Biochemist: The target is a HicB-like antitoxin domain-containing protein.

Target sequence: MRFTAVVTKEGQWYVAKTVEVEIASQGKTIEEALANLKEALELYFEGEPLPEALPEHVIATVEVAI

Starting minibinder: SVEEQKEIKEEHRQAMMEALSIKPEEAPEGELLGMLKQLLDLLILIAGLSEKEKEKRIKEFKNADVEEKKRLIRRAKKDIIIAASKEITKPINQ

A model of the two together, with the target as the first chain:
């Protein structure tokens, strides 16, 4: 099953958060943050019924004049 | 204050990293109680777990077989992950 992650640099940390559920993690690299997020998600869903389907997502950006 | 919010977030980041580092599946049974106690202390720190609830969970652990002991540790890890995720993702406000 695939989840969508948004990674943000916050000081010395990369923070990875999942779009589909309210789970996050962090690491010193993007790769570490995603690996830790994977581990957190596996633990979060342990013993739970798997979701039948996740919503489809489109990642987009919008430019504004400000 | 912004600085207090950053400190709270850092506290939750550290608790998350500590919880993820604990691997009950790879540990001998004799180490499992120490792992649980460490995780419960983190829950007191970041999630307001009471000392009475800590004692209750330790009692439940001591009455459990090895596979249930590991499950109770994973449950404590899950509790930390849920609590820490909420704080880590909060915006910083003035």
């Amino acid at each position: 099953m695939r989840f969508t992650a948004v990674v943000t640099k916050e000081g010395q940390w990369y923070v990875a958060k999942t779009v589909e559920v309210e789970i996050a993690s962090q690491g010193k690299t993007i790769e570490e943050a995603l690996a830790n997020l994977k581990e957190a998600l596996e633990l979060y869903f342990e013993g739970e019924p798997l979701p039948e389907a996740l919503p489809e997502h489109v990642i987009a950006t919008v430019e504004v004049a400000i | 204050s912004v600085e207090e919010q950053k400190e709270i977030k850092e506290e939750h980041r550290q608790a998350m990293m500590e919880a993820l580092s604990i691997k009950p599946e790879e540990a001998p049974e004799g180490e499992l109680l120490g792992m649980l106690k460490q995780l419960l202390d983190l829950l007191i720190l970041i999630a307001g777990l009471s000392e009475k609830e800590k004692e209750k969970r330790i009692k439940e652990f001591k009455n459990a077989d090895v596979e249930e002991k590991k499950r109770l540790i994973r449950r404590a890890k899950k509790d930390i992950i849920i609590a820490a995720s909420k704080e880590i993702t909060k915006p910083i406000n003035q």

Structural biologist: The structures and binding outcomes here are all predictions, with no measurements behind them.

Biochemist: Could Q5E, M16K, P28E and V66E together weaken the interaction with the target?

Structural biologist: Yes, they are predicted to weaken it, and no reliable bound arrangement emerges. Of these binder residues, only M16 in helix 1 starts at the interface, grazing target A24, S25 and Q26. A charge may be hard to accommodate there, but the other edits could also contribute. The starting design remains our reference, the best so far.

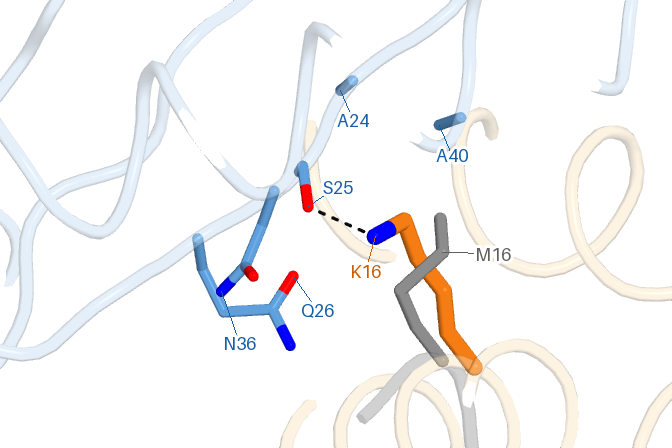
M16K beside target A24, S25, Q26, N36 and A40, with the old side chain gray, the new one orange and target residues blue. Here and below, any dashes link polar atoms that lie close in one sampled model; a bond that most other predictions lack is treated as absent in the text.

Biochemist: Is the K78P variant a stronger binder?

Structural biologist: No, it is predicted to be weaker, so the reference stands. Binder K78, in helix 4, rests against target Y44, hydrogen-bonds to its backbone and forms a salt bridge with target E48. Proline merely brushes target L43 and, lacking a backbone NH, may also strain the helix. Binder R74 loses its packing against that leucine, and a new salt bridge from binder K9 to target E10 apparently cannot compensate.

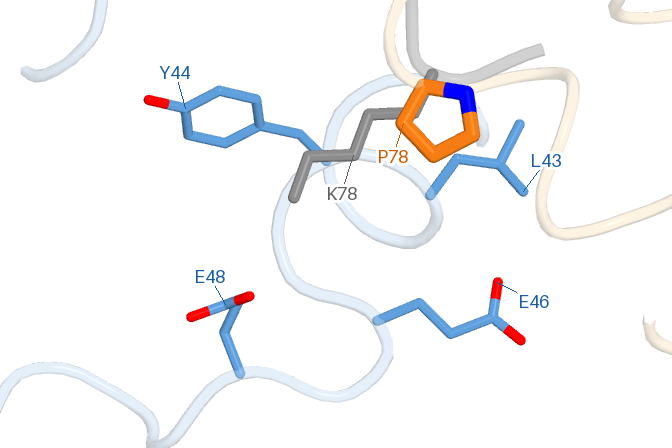
K78P with target L43, Y44, E46 and E48.

Biochemist: Does M16Q improve complementarity at the interface?

Structural biologist: Yes, predicted binding improves greatly. Where methionine only skims the surface, glutamine fits against target S25 and hydrogen-bonds to S25, Q26 and the backbone of A24. Its neutral amide can both donate and accept hydrogen bonds, which probably suits this polar stretch of strand. Binder E10 also gains a hydrogen bond to target W13, although binder R13 loses its backbone hydrogen bond to target Q26 and binder I88 loosens from target V15. This variant becomes the reference.

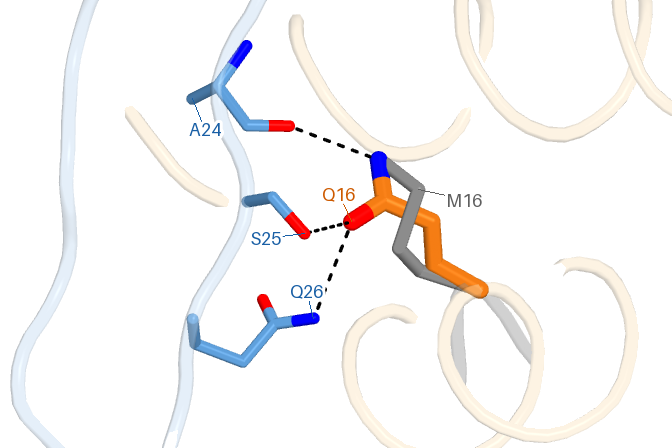
M16Q with target A24, S25 and Q26.

Biochemist: For binding to the target, is D41N an upgrade or a downgrade?

Structural biologist: Neither; the prediction is a sideways move. Binder position 41, in helix 2, has no lasting contact with the target as either residue, which may be why removing its charge matters little. Binder K78 picks up packing against target L43 without evident benefit. The reference keeps D41.

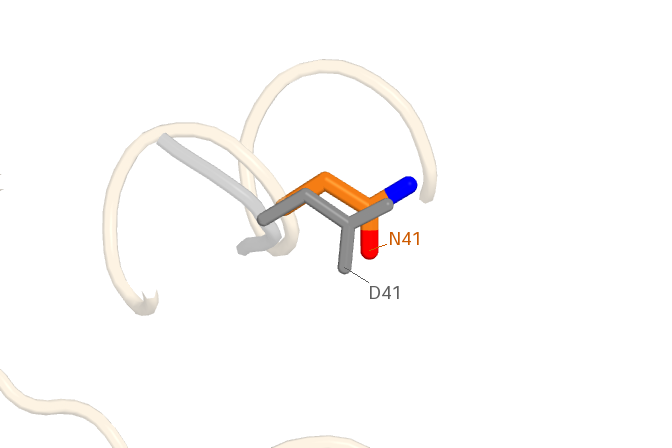
D41N, with no target residue near enough to draw.

Biochemist: What would you expect if R13S were applied to the binder?

Structural biologist: Expect much weaker binding. Binder R13 reaches from helix 1 to form a salt bridge with target E10 and lie against target W13 and Q26. Serine holds only Q26, through packing and a backbone hydrogen bond. The hydrogen bonds from binder E10 to target W13 and from binder Q16 to target Q26 also disappear, suggesting that arginine supports its neighbours too. R13 stays.

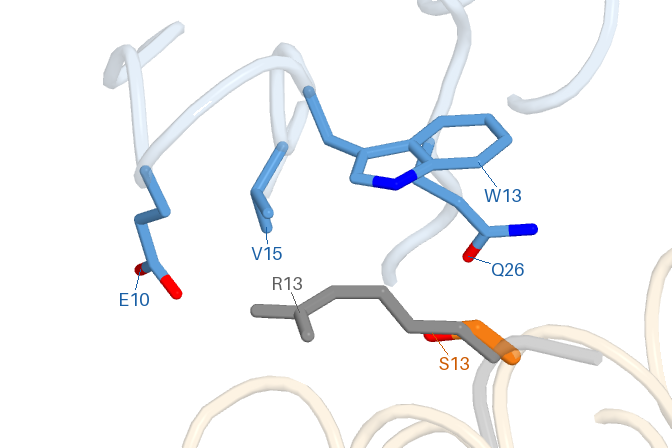
R13S with target E10, W13, V15 and Q26.

Biochemist: Could combining binder edits E10L, L20Y, R74L and I88R weaken the interaction?

Structural biologist: Yes, the predicted loss is large, and the binder cannot be placed with confidence. In the reference, binder L20 sits against target N36 and E39, binder R74 pairs with target E46, and binder I88 is peripheral. Leucine can reproduce neither that salt bridge nor binder E10's hydrogen bond, and tyrosine may crowd position 20. This step cannot separate those effects, and none of the edits is kept.

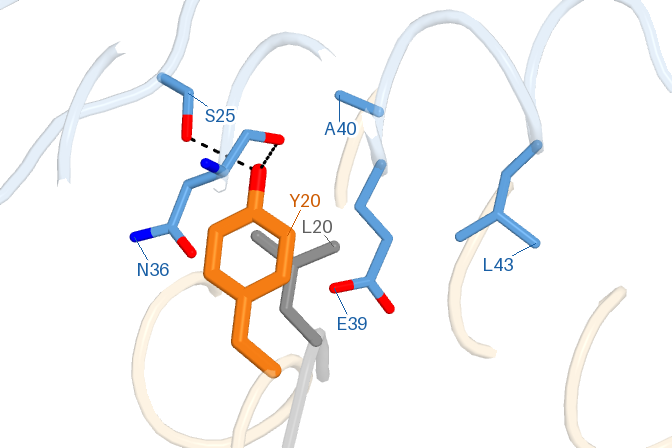
L20Y with target S25, N36, E39, A40 and L43.

Biochemist: Is the variant with L20I, K78R, I81K and K86A a stronger binder?

Structural biologist: No, it is modelled as far weaker, with no trustworthy complex to inspect. Binder I81 ordinarily nestles against target I23, A40 and L43. Burying a lysine in that hydrophobic patch is a plausible cost, though binder positions 20 and 78 also touch the target and could share the blame. The reference is unchanged.

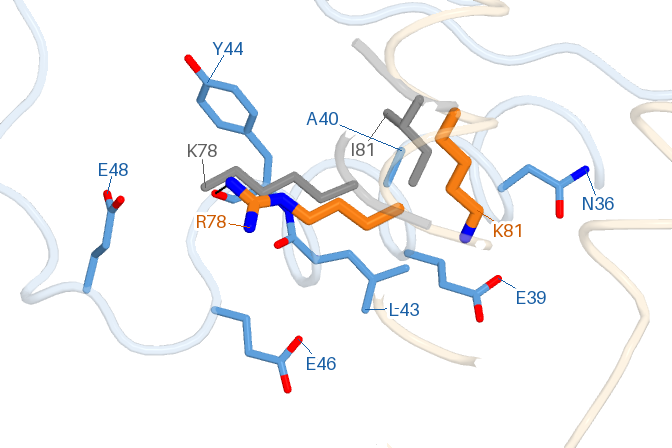
I81K and K78R with target N36, E39, A40, L43, Y44, E46 and E48.

Biochemist: Do H12Y, P24E, M35Q and I81V together improve complementarity?

Structural biologist: Yes, computed binding improves, and all four join Q16 in the new reference. Binder positions 12, 24 and 35 make no persistent target contact before or after. The smaller V81 still meets target I23 and A40 but gives up target L43, which binder K78 now lies against. These contacts do not clearly explain the gain, and no single edit can take the credit.

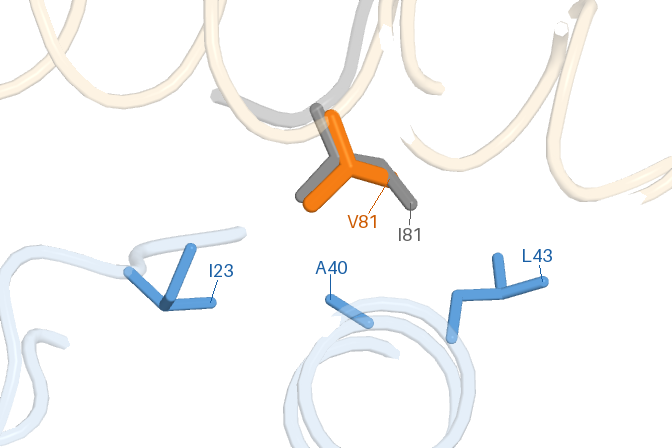
I81V with target I23, A40 and L43.

Biochemist: Is the combination of R13K, Q14R, K77A and K78R an upgrade or a downgrade?

Structural biologist: A predicted downgrade, so it is set aside. Binder K13 contacts target Q26 but lacks arginine's hold on target E10 and W13. Binder R78 keeps target L43 and Y44 but loses the salt bridge to E48. Binder A77 still meets target L43, while binder position 14 loses a faint touch on target W13. Binder M17 and S85 add packing against target N36 and A24, respectively. The lost salt bridges suggest that shape matters even when charge is conserved, though neither swap is isolated.

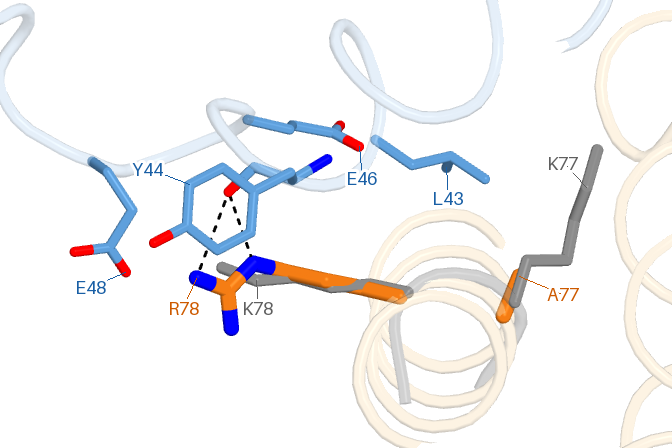
K78R and K77A with target L43, Y44, E46 and E48.

Biochemist: What would you expect from R13K, I82P, S85M and T89V together?

Structural biologist: Expect far weaker binding, with no dependable binding geometry. In the reference, binder I82 meets target Y44, binder S85 hydrogen-bonds to the backbone of target A24, and binder T89 rests on target K17. Proline could distort the helix carrying them all, methionine lacks serine's hydroxyl, and R13K may again cost a salt bridge. The cause is unresolved, and the reference stands.

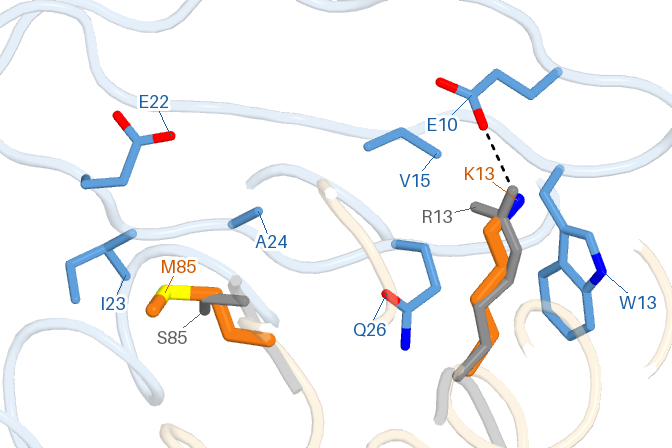
R13K and S85M with target E10, W13, V15, E22, I23, A24 and Q26.

Biochemist: Could R74Y weaken the interaction?

Structural biologist: Yes, it is predicted to. Tyrosine preserves this helix 4 position's packing against target L43 and E46 and adds a hydrogen bond to the backbone of target E42, but the salt bridge to E46 goes. A positive charge seems more valuable beside this acidic stretch of the target, so R74 stays.

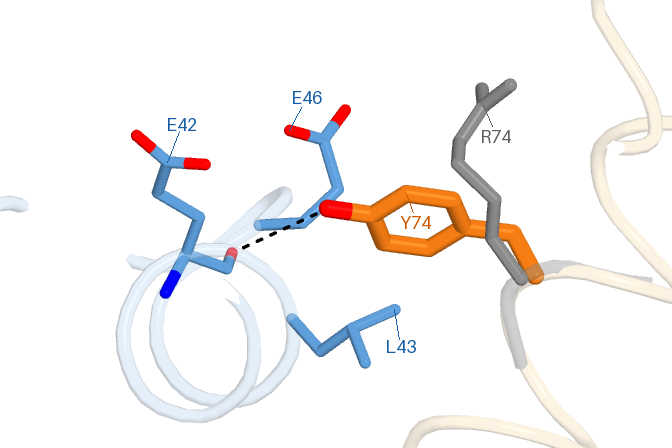
R74Y with target E42, L43 and E46.

Biochemist: Is the K78M variant a stronger binder?

Structural biologist: No, its computed binding is far weaker. Methionine resembles lysine's flexible stem and still leans on target Y44. However, it loses the hydrogen bond to that residue's backbone, the salt bridge to target E48 and the packing against target L43. That points to the importance of lysine's charged tip, and the edit is dropped.

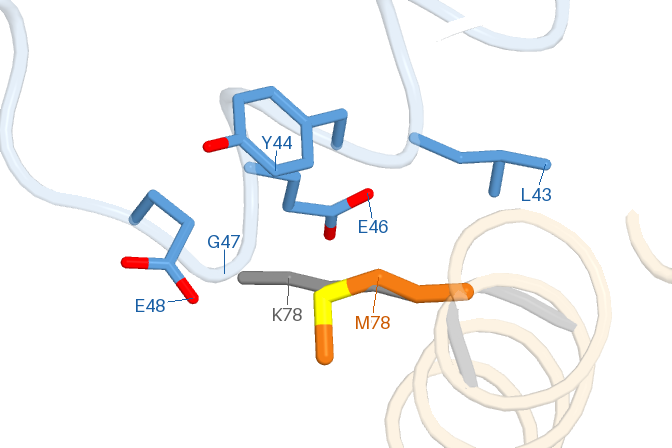
K78M with target L43, Y44, E46, G47 and E48.

Biochemist: Do binder edits E10T, K77L, K78R and V81R improve the fit to the target?

Structural biologist: No, predicted binding worsens sharply, and the new contacts are too uncertain to describe. V81R puts a large, charged side chain where valine meets target I23 and A40, echoing the step containing I81K. Both steps also include K78R and other edits, however, so the case against charge at binder position 81 is only suggestive. Nothing carries forward.

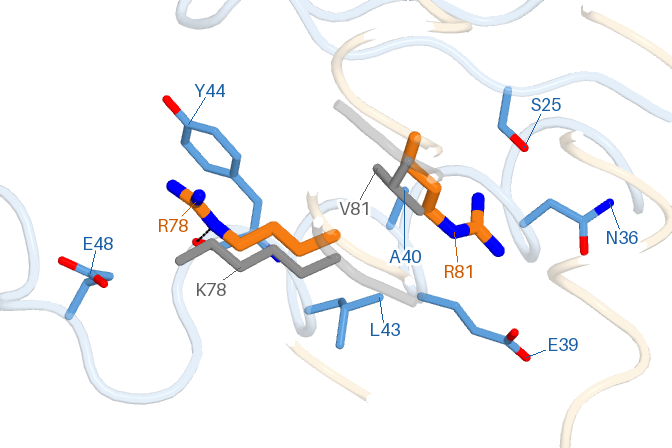
K78R and V81R with target S25, N36, E39, A40, L43, Y44 and E48.

Biochemist: Is the variant with R13V, L20Q, R74S and I88V an upgrade or a downgrade?

Structural biologist: A large downgrade in predicted binding, so the reference holds. Binder V13 retains packing against target W13 and Q26, and binder S74 hydrogen-bonds to target E46, but both positions lose their salt bridges. Binder Q20 trades leucine's packing for hydrogen bonds to target S25 and the N36 backbone, while binder Q16 loses its hold on S25, perhaps through competition. Binder position 88 remains marginal. Together, the new hydrogen bonds appear to be poor replacements for what is lost.

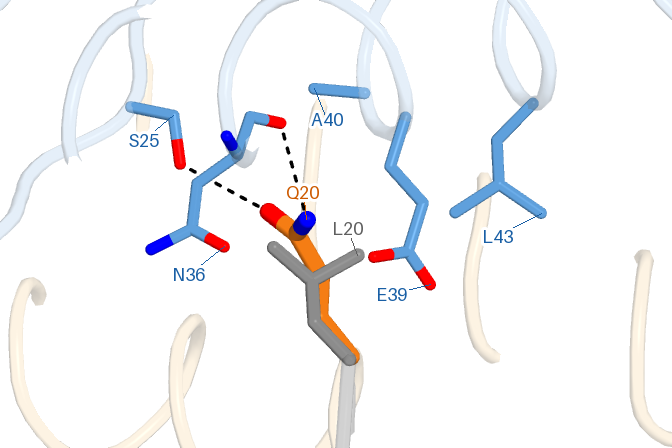
L20Q with target S25, N36, E39, A40 and L43.

Biochemist: What would you expect if Q16R were applied?

Structural biologist: Expect much weaker binding; this edit alone leaves no convincing bound structure. Arginine is longer than glutamine and positively charged, and its side chain cannot accept hydrogen bonds. It probably cannot reproduce the close fit to target A24, S25 and Q26, which is consistent with the step containing M16K. Q16 stays.

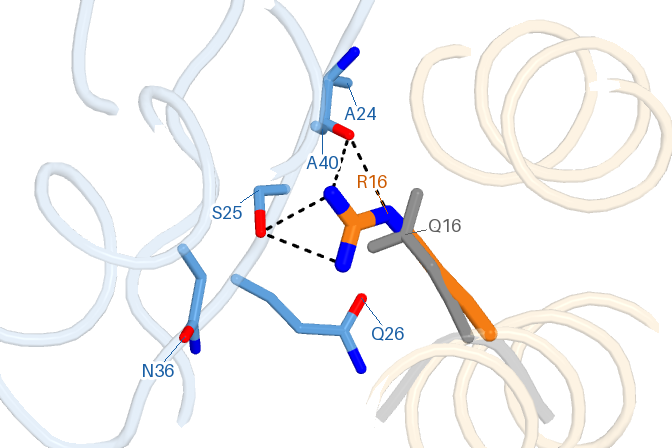
Q16R with target A24, S25, Q26, N36 and A40.

Biochemist: Could K78L weaken the interaction with the target?

Structural biologist: Yes, it is expected to weaken it greatly. Leucine maintains packing against both target L43 and Y44, yet loses the Y44 backbone hydrogen bond and the salt bridge to target E48. Gains elsewhere, including a salt bridge from binder K9 to target E10, do not rescue it. As with methionine, hydrophobic contact alone seems insufficient, so K78 stays.

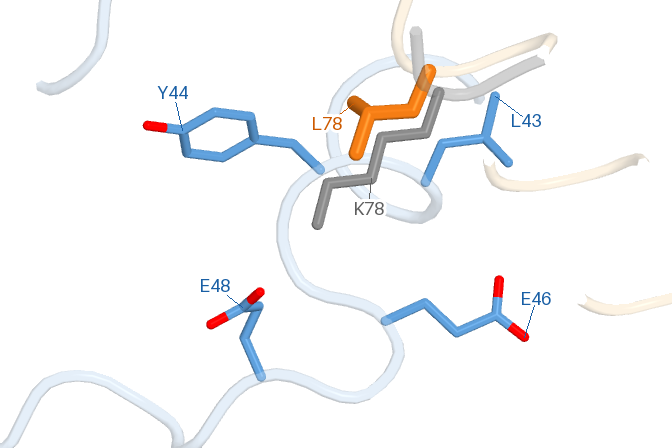
K78L with target L43, Y44, E46 and E48.

Biochemist: Which design comes out best overall?

Structural biologist: The one carrying H12Y, M16Q, P24E, M35Q and I81V. It has a confidently modelled interface and is predicted to bind far better than the start.

Final sequence: SVEEQKEIKEEYRQAQMEALSIKEEEAPEGELLGQLKQLLDLLILIAGLSEKEKEKRIKEFKNADVEEKKRLIRRAKKDIVIAASKEITKPINQ

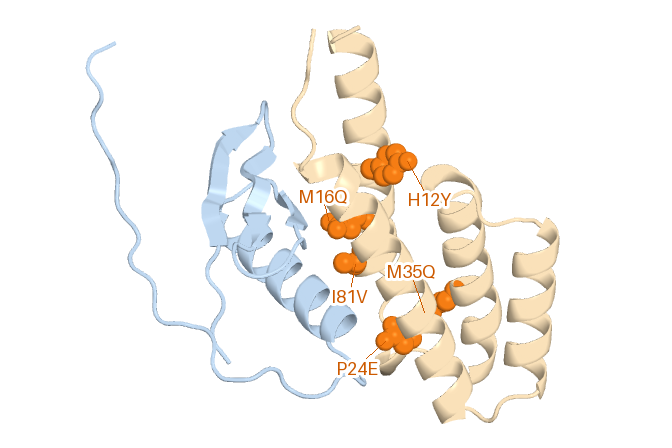
The whole final complex, with the target pale blue, the binder pale orange and side chains that differ from the start as orange spheres.

Biochemist: What does this target want from a binder?

Structural biologist: The predictions favor a neutral glutamine at binder position 16, hydrogen-bonding to the target strand at A24, S25 and Q26. They also favor particular positive partners for the target's glutamates: binder R13 for E10, binder R74 for E46, and binder K78 for E48 and the nearby backbone of target Y44. Single edits support each of these choices.

Less directly, they favor a hydrophobic residue such as valine or isoleucine at binder position 81, facing target I23 and A40. Binder L20 and I82 add packing and binder S85 a hydrogen bond, though none is varied alone.

The predictions argue against long, positive side chains at binder position 16 and probably 81, against proline in helix 4, and against giving up salt bridges for packing or neutral hydrogen bonds. Even exchanging lysine and arginine may cost a salt bridge here.